The target was the N-terminal methionine N(alpha)-acetyltransferase NatE from Ecdysozoa.

Target sequence: MAPSENAENVANDNSKNQCEINGEPFVMKNEPREARCVGRCDMELGDVTHHNVEQLRRLNQAVFPVAYNDKFYKEIVTAGELAKLAYFNDIVVGGVCCRIDTQNGIRRLYIMTLGTLAPYRRLGIGTMLLEHVFVLCDKDPTIDNIYLHVQVFFQI

Starting minibinder sequence: MPKKAGIRNDPEGVYEVTLDWRTRRFTARNLRTGEVYEGDLDNPEDFDLDEQNIDPDPEETIRRLQ

In silico complex, binder last:
């Protein structure tokens, strides 16, 4: 028995465009094996800078229950590739902030924040942000692992 | 909707998750109980950023920043 409900979970209104991240093609998840929908290729990662860090602050205020202090944002603008904003149609909808910790000579990448605005979930933005972190770790063989802390709530 | 195996049983728990991008596996340790869970980053029943964000624990993150 097949439900007729497929509009929101698919969100691929016949578009066949490939998605891009920083100009590179990216295929959205949850498409049929052979018929990939890429009509949501308006997703892009961007750097955190002095000019846009307030947008990161507003994103984090919307996503997380605790406000990070000014020192966090002053330091994050110098984080280079360890901090990224995710854009959907030129609107900041997600972000990731990381740092490198060294423990007994072992370098680990710590994900301090990773979030997406609720209306833009299920579009692969969180995965895109995490895959960026994976690319960073692939480029730096001194990084041993990635870690984060979560309070995990399971639905249903 | 698939459920994450093993992590769903402590709604007050804070977990330290270690990821390995090379094997695409993760380990999650419940910091309150010490229980350890493992899973596959590619299995949405185990790990699901596209269905729900992993919201890092802001109190632990703030503590580590200070």
């Amino acid at each position: 028995m097949a439900p007729s409900e497929n509009a929101e979970n698919v969100a691929n209104d016949n578009s066949k465009n490939q998605c891009e991240i920083n100009g590179e093609p990216f295929v959205m998840k949850n498409e049929p094996r052979e018929a990939r929908c890429v009509g949501r290729c308006d997703m892009e990662l961007g750097d955190v800078t002095h000019h846009n860090v307030e947008q990161l602050r507003r994103l984090n205020q919307a996503v997380f229950p605790v406000a990070y202090n000014d020192k966090f944002y002053k330091e994050i603008v110098t984080a280079g590739e360890l901090a990224k904003l995710a854009y959907f149609n030129d609107i900041v909808v997600g972000g990731v902030c990381c740092r490198i910790d060294t423990q007994n000579g072992i370098r680990r990448l710590y994900i301090m924040t990773l979030g997406t605005l609720a209306p833009y979930r299920r579009l692969g933005i969180g995965t895109m942000l995490l895959e960026h972190v994976f690319v960073l770790c692939d480029k730096d063989p001194t990084i041993d692992n990635i870690y984060l802390h979560v309070q995990v709530f399971f639905q249903i | 909707m698939p459920k994450k195996a093993g992590i769903r049983n402590d709604p007050e728990g804070v977990y330290e998750v270690t990821l390995d991008w090379r094997t695409r596996r993760f380990t999650a340790r419940n910091l309150r109980t010490g229980e350890v869970y493992e899973g596959d980053l590619d299995n949405p029943e185990d790990f699901d950023l596209d269905e729900q964000n992993i919201d890092p624990d802001p109190e632990e993150t703030i503590r580590r920043l200070q």

All structures and effects on binding described here were predicted by computation, and none was measured.

The first variant, M1R, replaced the binder's N-terminal methionine, which had no lasting contact with the target. The model indicated that the change left the interface intact. Arg1 found no stable partner either, which probably explained the indifference, and the starting design was kept.

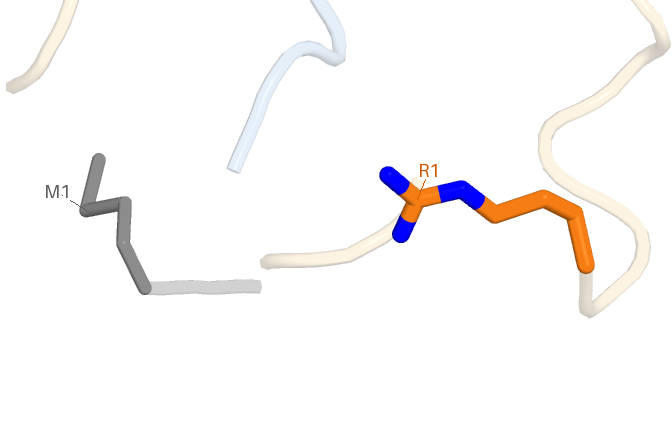
M1R, with the old side chain in gray and the new one in orange; target residues, otherwise blue, are too distant to be drawn. Here and below, any dashes link polar atoms that lie close in one sampled model; some don't hold up in repeat predictions, and the text doesn't count them.

D10L replaced a loop aspartate that only grazed the target's Val152. Relative to the starting design, it was predicted to make a better binder. Leu10 rested against Val152, plausibly because a hydrocarbon side chain suits a valine better than a carboxylate that prefers water. Elsewhere, binder Glu16 traded a hydrogen bond to target His149 for a salt bridge with target Arg108. D10L was carried forward.

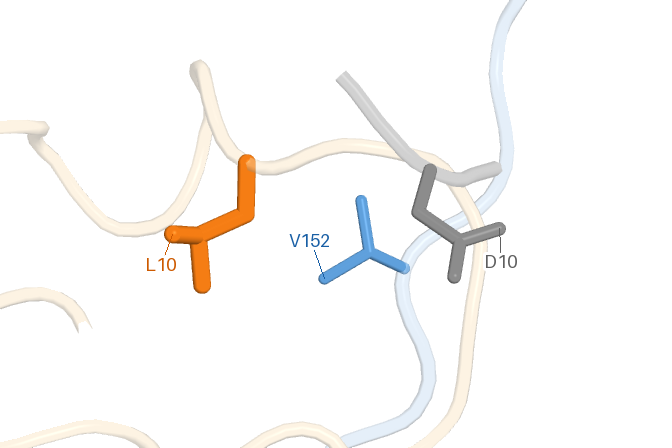
D10L beside target Val152.

The binder was next altered by T18Y, in its first strand, where threonine had hydrogen-bonded to target Arg108 and touched Asn145. Its predicted grip stayed much as it was. Tyr18 lay against the target's Asn145 and Tyr147, but both that hydrogen bond and the salt bridge from binder Glu16 to Arg108 disappeared. Added aromatic packing may have offset the polar losses. Thr18 was kept.

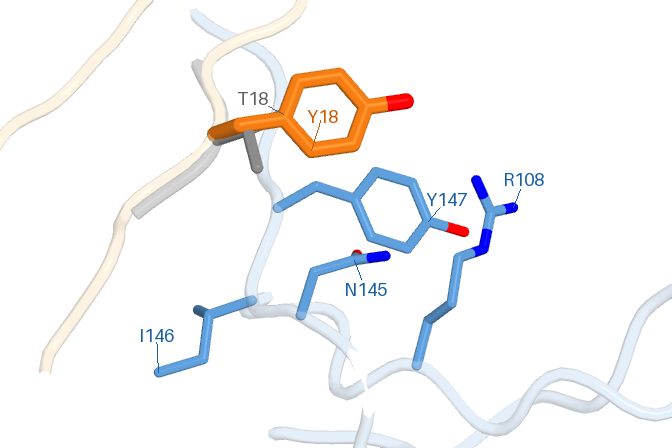
T18Y with target Arg108, Asn145, Ile146 and Tyr147.

L49V+D55P changed two binder loop residues: Leu49, which lay against target Leu114, and Asp55, which brushed target Val150 and Gln151. Modeling suggested that the binder gained affinity. Val49 met Gly126 and Leu130 in a target helix, while Pro55 contacted target Phe64. The smaller valine may have fitted the helix surface, and proline may have stiffened the loop while offering a nonpolar ring to the phenylalanine. Neither could be credited alone, and both were carried forward.

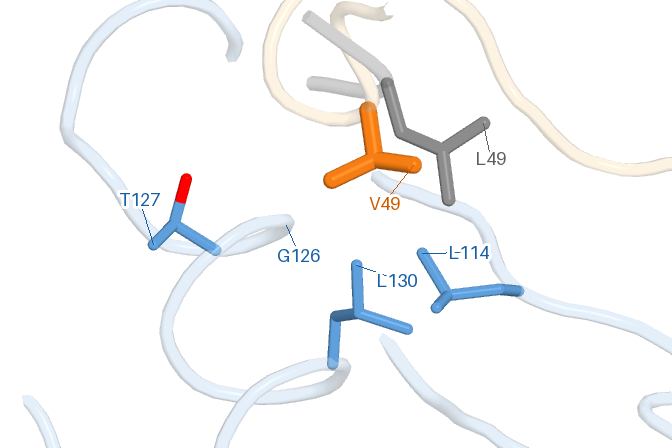
L49V with target Leu114, Gly126, Thr127 and Leu130.

In E12L+D50R, the outgoing Glu12 had rested on target Phe153 and Phe154, while Asp50 had hydrogen-bonded to the target backbone at Arg122, Gly126 and Thr127 and to the Thr127 side chain. With these changes, binding was expected to be poorer. Leu12 kept both phenylalanine partners, but Arg50 lost the hydrogen bonds and brought a positive charge near target Arg122. The binder shifted, and its Glu51 lost a salt bridge to that arginine. Repulsion was a plausible cause, although a contribution from E12L could not be excluded. The pair was dropped.

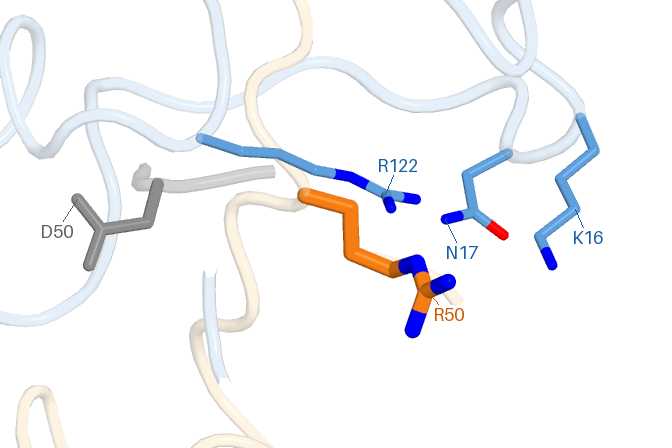
D50R with target Lys16, Asn17 and Arg122.

G13I added a side chain to a glycine in the binder's first strand whose backbone was hydrogen-bonded to that of target Val152. The predictions marked it as a setback. The backbone bond survived, but binder Glu12, Val14 and Val17 lost their packing against target Phe154, Gln151 and Val150, respectively. A bulky, branched residue probably disturbed the fit between the paired strands, and glycine was retained.

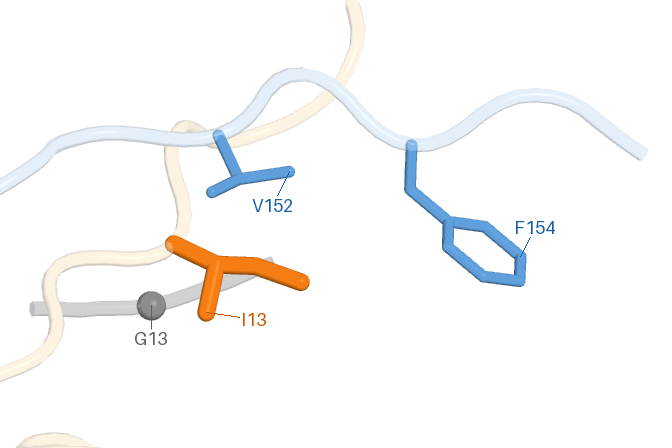
G13I with target Val152 and Phe154.

D50P removed the binder aspartate that bonded to target Arg122, Gly126 and Thr127, this time as a single change. According to the model, the interface remained about as strong. The binder settled differently, with Pro50 against target Val150 and its own Leu19 against target Leu130, while the salt bridge to Arg122 was lost. The aspartate's hydrogen bonds thus seemed replaceable, perhaps because the new arrangement compensated without introducing a repelling charge. Asp50 stayed in the design.

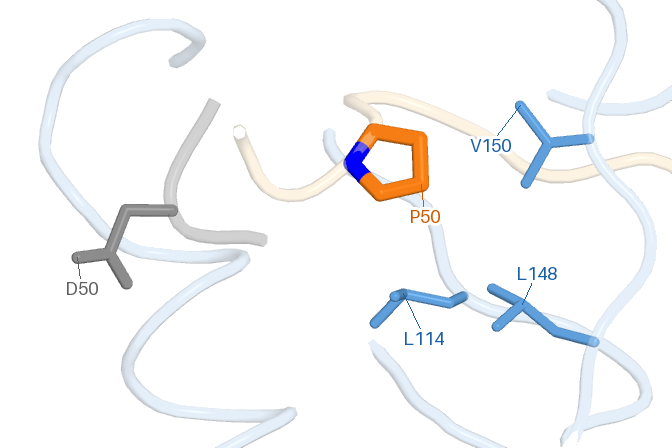
D50P with target Leu114, Leu148 and Val150.

E16F+V49M replaced Glu16, which paired with target Arg108 and lay against Tyr147 and His149, and Val49, which touched target Gly126 and Leu130. Relative to the best design so far, the variant was computed to be a poorer binder. Phe16 kept the aromatic neighbors but could not form the salt bridge, and Met49 contacted target Leu114 and Gly126. Binder Thr18 also lost its hydrogen bond to target Arg108, as did binder Asp50 to target Arg122 and Thr127. The missing charge, the longer side chain in the loop or both may have been responsible, and neither change was kept.

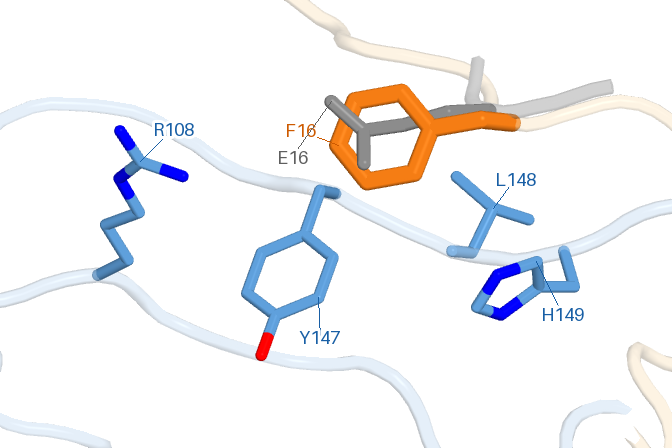
E16F with target Arg108, Tyr147, Leu148 and His149.

The binder was then altered by D57V, at a loop aspartate that touched and hydrogen-bonded to target His149. Its modeled grip tightened. Val57 packed against both His149 and Val150 of the target, and binder Ile62 also reached His149, although binder Glu60 lost a salt bridge with target Arg99. Nonpolar packing on this strand was apparently worth more than a hydrogen bond from a carboxylate, which is costly to remove from water. D57V joined the best design so far.

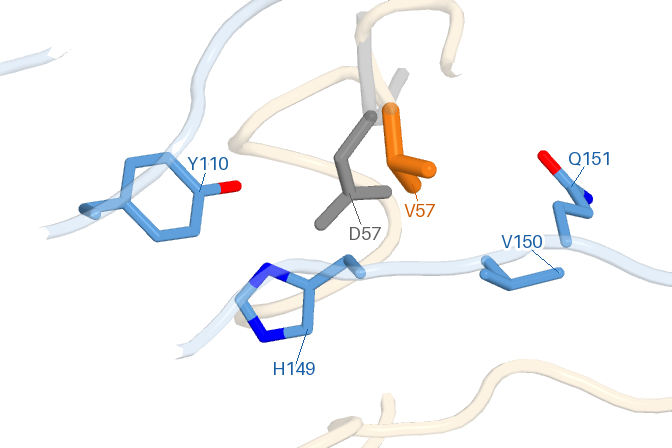
D57V with target Tyr110, His149, Val150 and Gln151.

P56A replaced a binder loop proline nestled among target Phe64, Val66, Tyr68 and Thr113. Modeling suggested that the binder lost affinity. Of those partners, Ala56 retained only Tyr68. The proline ring probably both filled this largely hydrophobic patch and restrained the loop in a way that a methyl group could not, and Pro56 was kept.

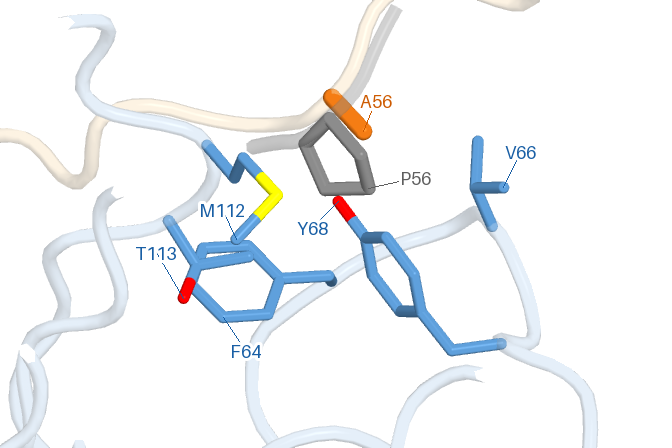
P56A with target Phe64, Val66, Tyr68, Met112 and Thr113.

I7L+L19F changed Ile7, a loop residue touching target Val150, and Leu19, a strand residue lying against target Phe134, Ile146 and Leu148. With both in place, binding was expected to be comparable. Phe19 kept those partners and the backbone bond to Ile146 while extending to target Ile111 and Leu130. Leu7, however, only skimmed target Val152, and binder Thr18 lost its bond to target Arg108. Gains and losses may have canceled, though the separate effects were unknown. The pair was not adopted.

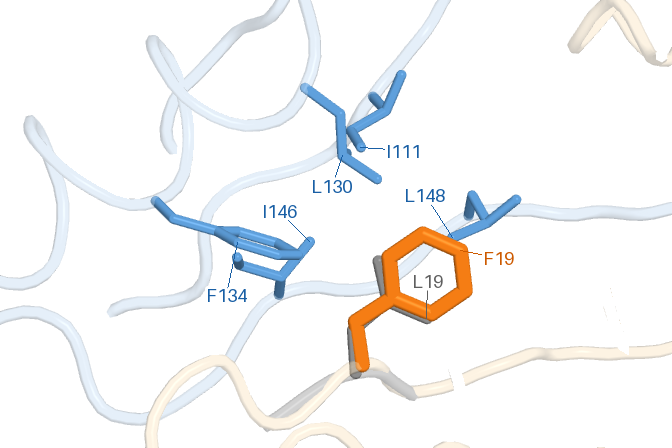
L19F with target Ile111, Leu130, Phe134, Ile146 and Leu148.

V57I enlarged the binder valine that sat on target His149 and Val150. By prediction, the change was likely a wash. Ile57 kept both partners and added target Gln151, while Tyr15 took over from Ile7 as another binder contact with Val150. Either branched hydrophobic residue seemed adequate here, and valine remained.

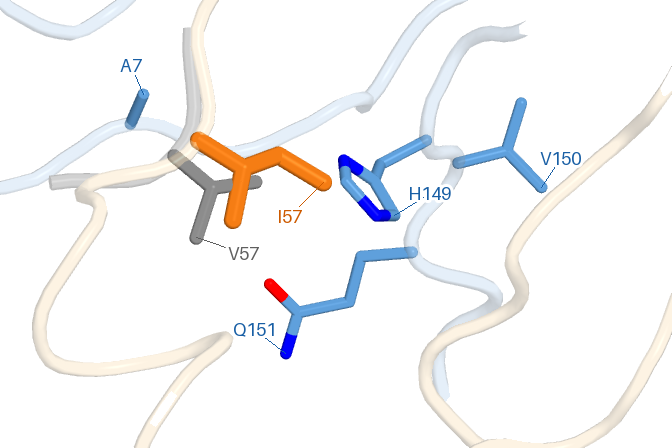
V57I with target His149, Val150 and Gln151.

T18N substituted the binder threonine that bonded to target Arg108 and touched Asn145. The model indicated an interface of similar strength. Asn18 preserved the hydrogen bond but not the packing, suggesting that another small polar residue could serve about as well. The change was not carried forward.

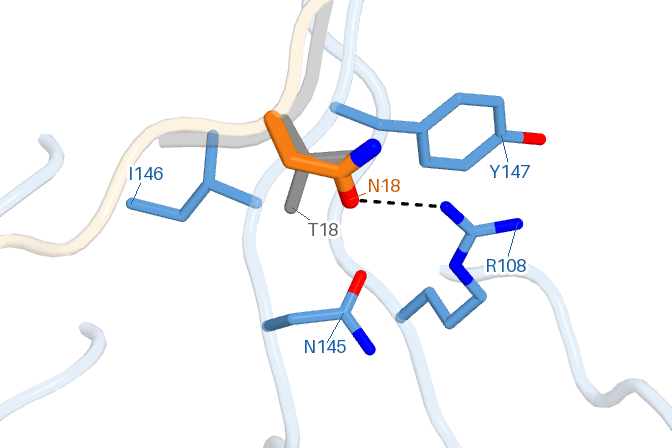
T18N with target Arg108, Asn145, Ile146 and Tyr147.

E51D+I62H shortened the loop glutamate that paired with target Arg122 and replaced the helix isoleucine resting on target His149. Relative to the best design so far, this was predicted to give a poorer binder. Asp51 maintained the salt bridge, whereas His62 left His149 to hydrogen-bond with target Arg99 and touch Tyr110. Binder Val57 also lost contact with target Val150. Disturbed nonpolar packing along the target strand may have outweighed the new bond, but the loss could not be assigned to either change. Both were discarded.

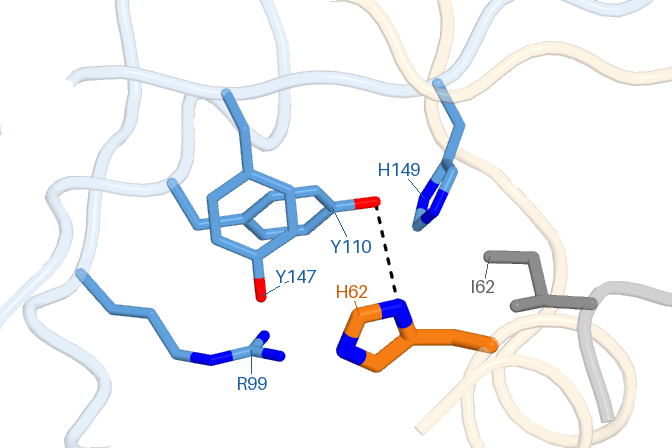
I62H with target Arg99, Tyr110, Tyr147 and His149.

The binder was altered by L10Q at the loop leucine lying against target Val152. Its computed grip loosened. Gln10 made only glancing contact with the valine, as the original aspartate had. Since both a charged and a neutral polar residue fared worse than leucine, the advantage probably came from hydrophobic contact and not merely from removing a charge. Leu10 was retained.

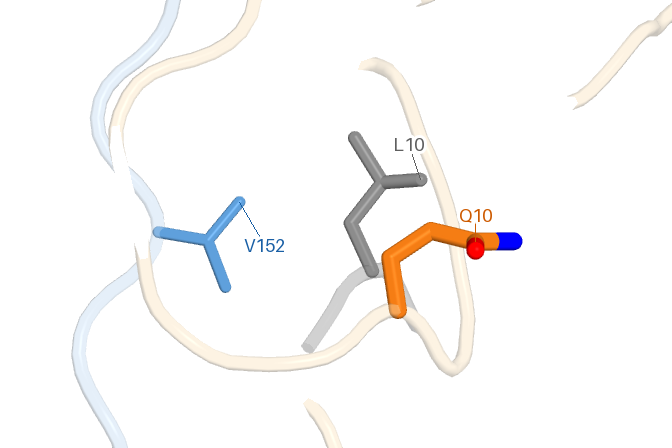
L10Q beside target Val152.

I54V shortened a binder loop residue that contacted target Leu114 and Leu148 and shared a backbone hydrogen bond with the former. Modeling suggested that the binder retained its affinity. Val54 reproduced all these interactions, so the extra carbon of isoleucine appeared to add little. The best design so far was unchanged.

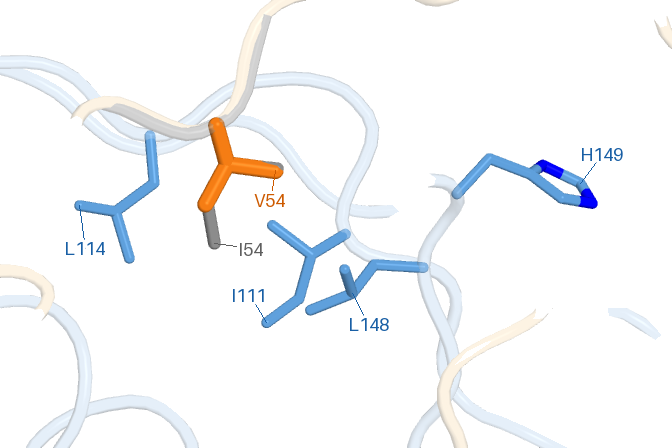
I54V with target Ile111, Leu114, Leu148 and His149.

P56E put glutamate in place of the binder proline that contacted target Phe64, Val66, Tyr68 and Thr113. With this change, binding was expected to be poorer. Glu56 formed a salt bridge with target Arg99 and, through its backbone, hydrogen bonds with target Tyr68 and Met112, but it gave up Phe64, Val66 and Thr113. As with alanine, losing the ring's packing and rigidity was the likely cost, and the polar gains apparently did not repay it. Proline stayed.

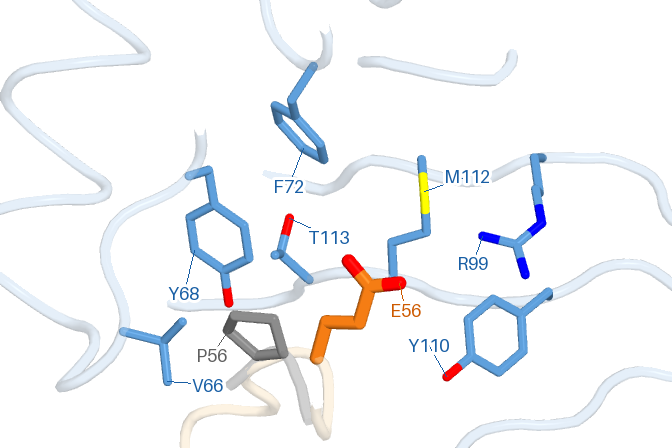
P56E with target Val66, Tyr68, Arg99, Met112 and Thr113.

T61I+R64A changed two residues of the binder's helix: Thr61, which lightly touched target Gln151, and Arg64, which had no persistent partner on the target. The pair was predicted to make little difference. Ile61 still only brushed Gln151 and Ala64 remained unengaged, so both positions were probably too peripheral to matter. Neither change was adopted.

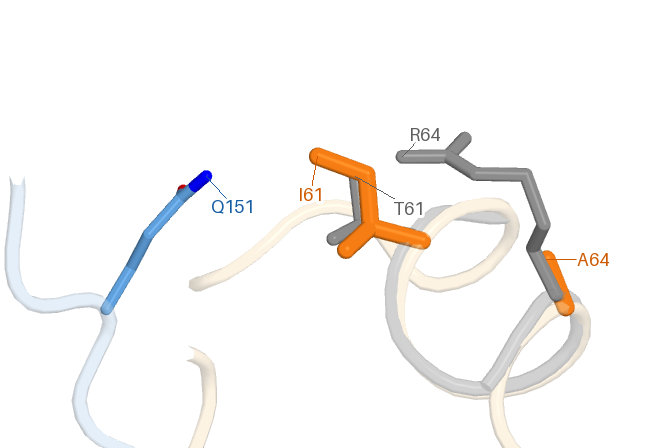
T61I+R64A with target Gln151.

The best design overall carried D10L+L49V+D55P+D57V. It ranked far above the starting design in predicted binding, and its interface was modeled with confidence.

Final sequence: MPKKAGIRNLPEGVYEVTLDWRTRRFTARNLRTGEVYEGDLDNPEDFDVDEQNIPPVPEETIRRLQ

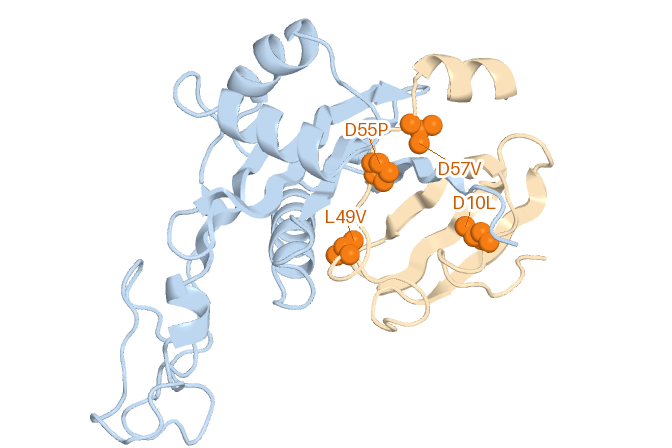
The final complex, with the target in pale blue, the binder in pale orange and the side chains that differ from the start as orange spheres.

Taken together, the predictions favored a binder whose first strand paired, through the backbones of Gly13, Tyr15, Val17 and Leu19, with the target strand spanning Ile146 to Val152. Beside it, binder Trp21 lay between that strand and the target helix bearing Phe134, although it was never varied. The clearest side-chain preferences in the binder were leucine at position 10 against target Val152, glycine at 13, proline at 56 against target Phe64, Val66 and Tyr68, and valine or isoleucine at 57 against target His149 and Val150. Binder Val49 and Pro55 were favored as a pair. Acidic residues at binder positions 16 and 51 complemented target Arg108 and Arg122, and binder Ile62 covered target His149, but these positions were varied only alongside others. Binder positions 1, 18, 54, 61 and 64 tolerated the substitutions tried.

The predictions argued against polar residues at binder position 10, a bulky branched residue at 13, aspartate at 57 and replacement of Pro56, even in exchange for a salt bridge. Less certainly, because the evidence came from paired changes, they disfavored a positive charge at binder position 50 near target Arg122, as well as the combinations E16F+V49M and E51D+I62H.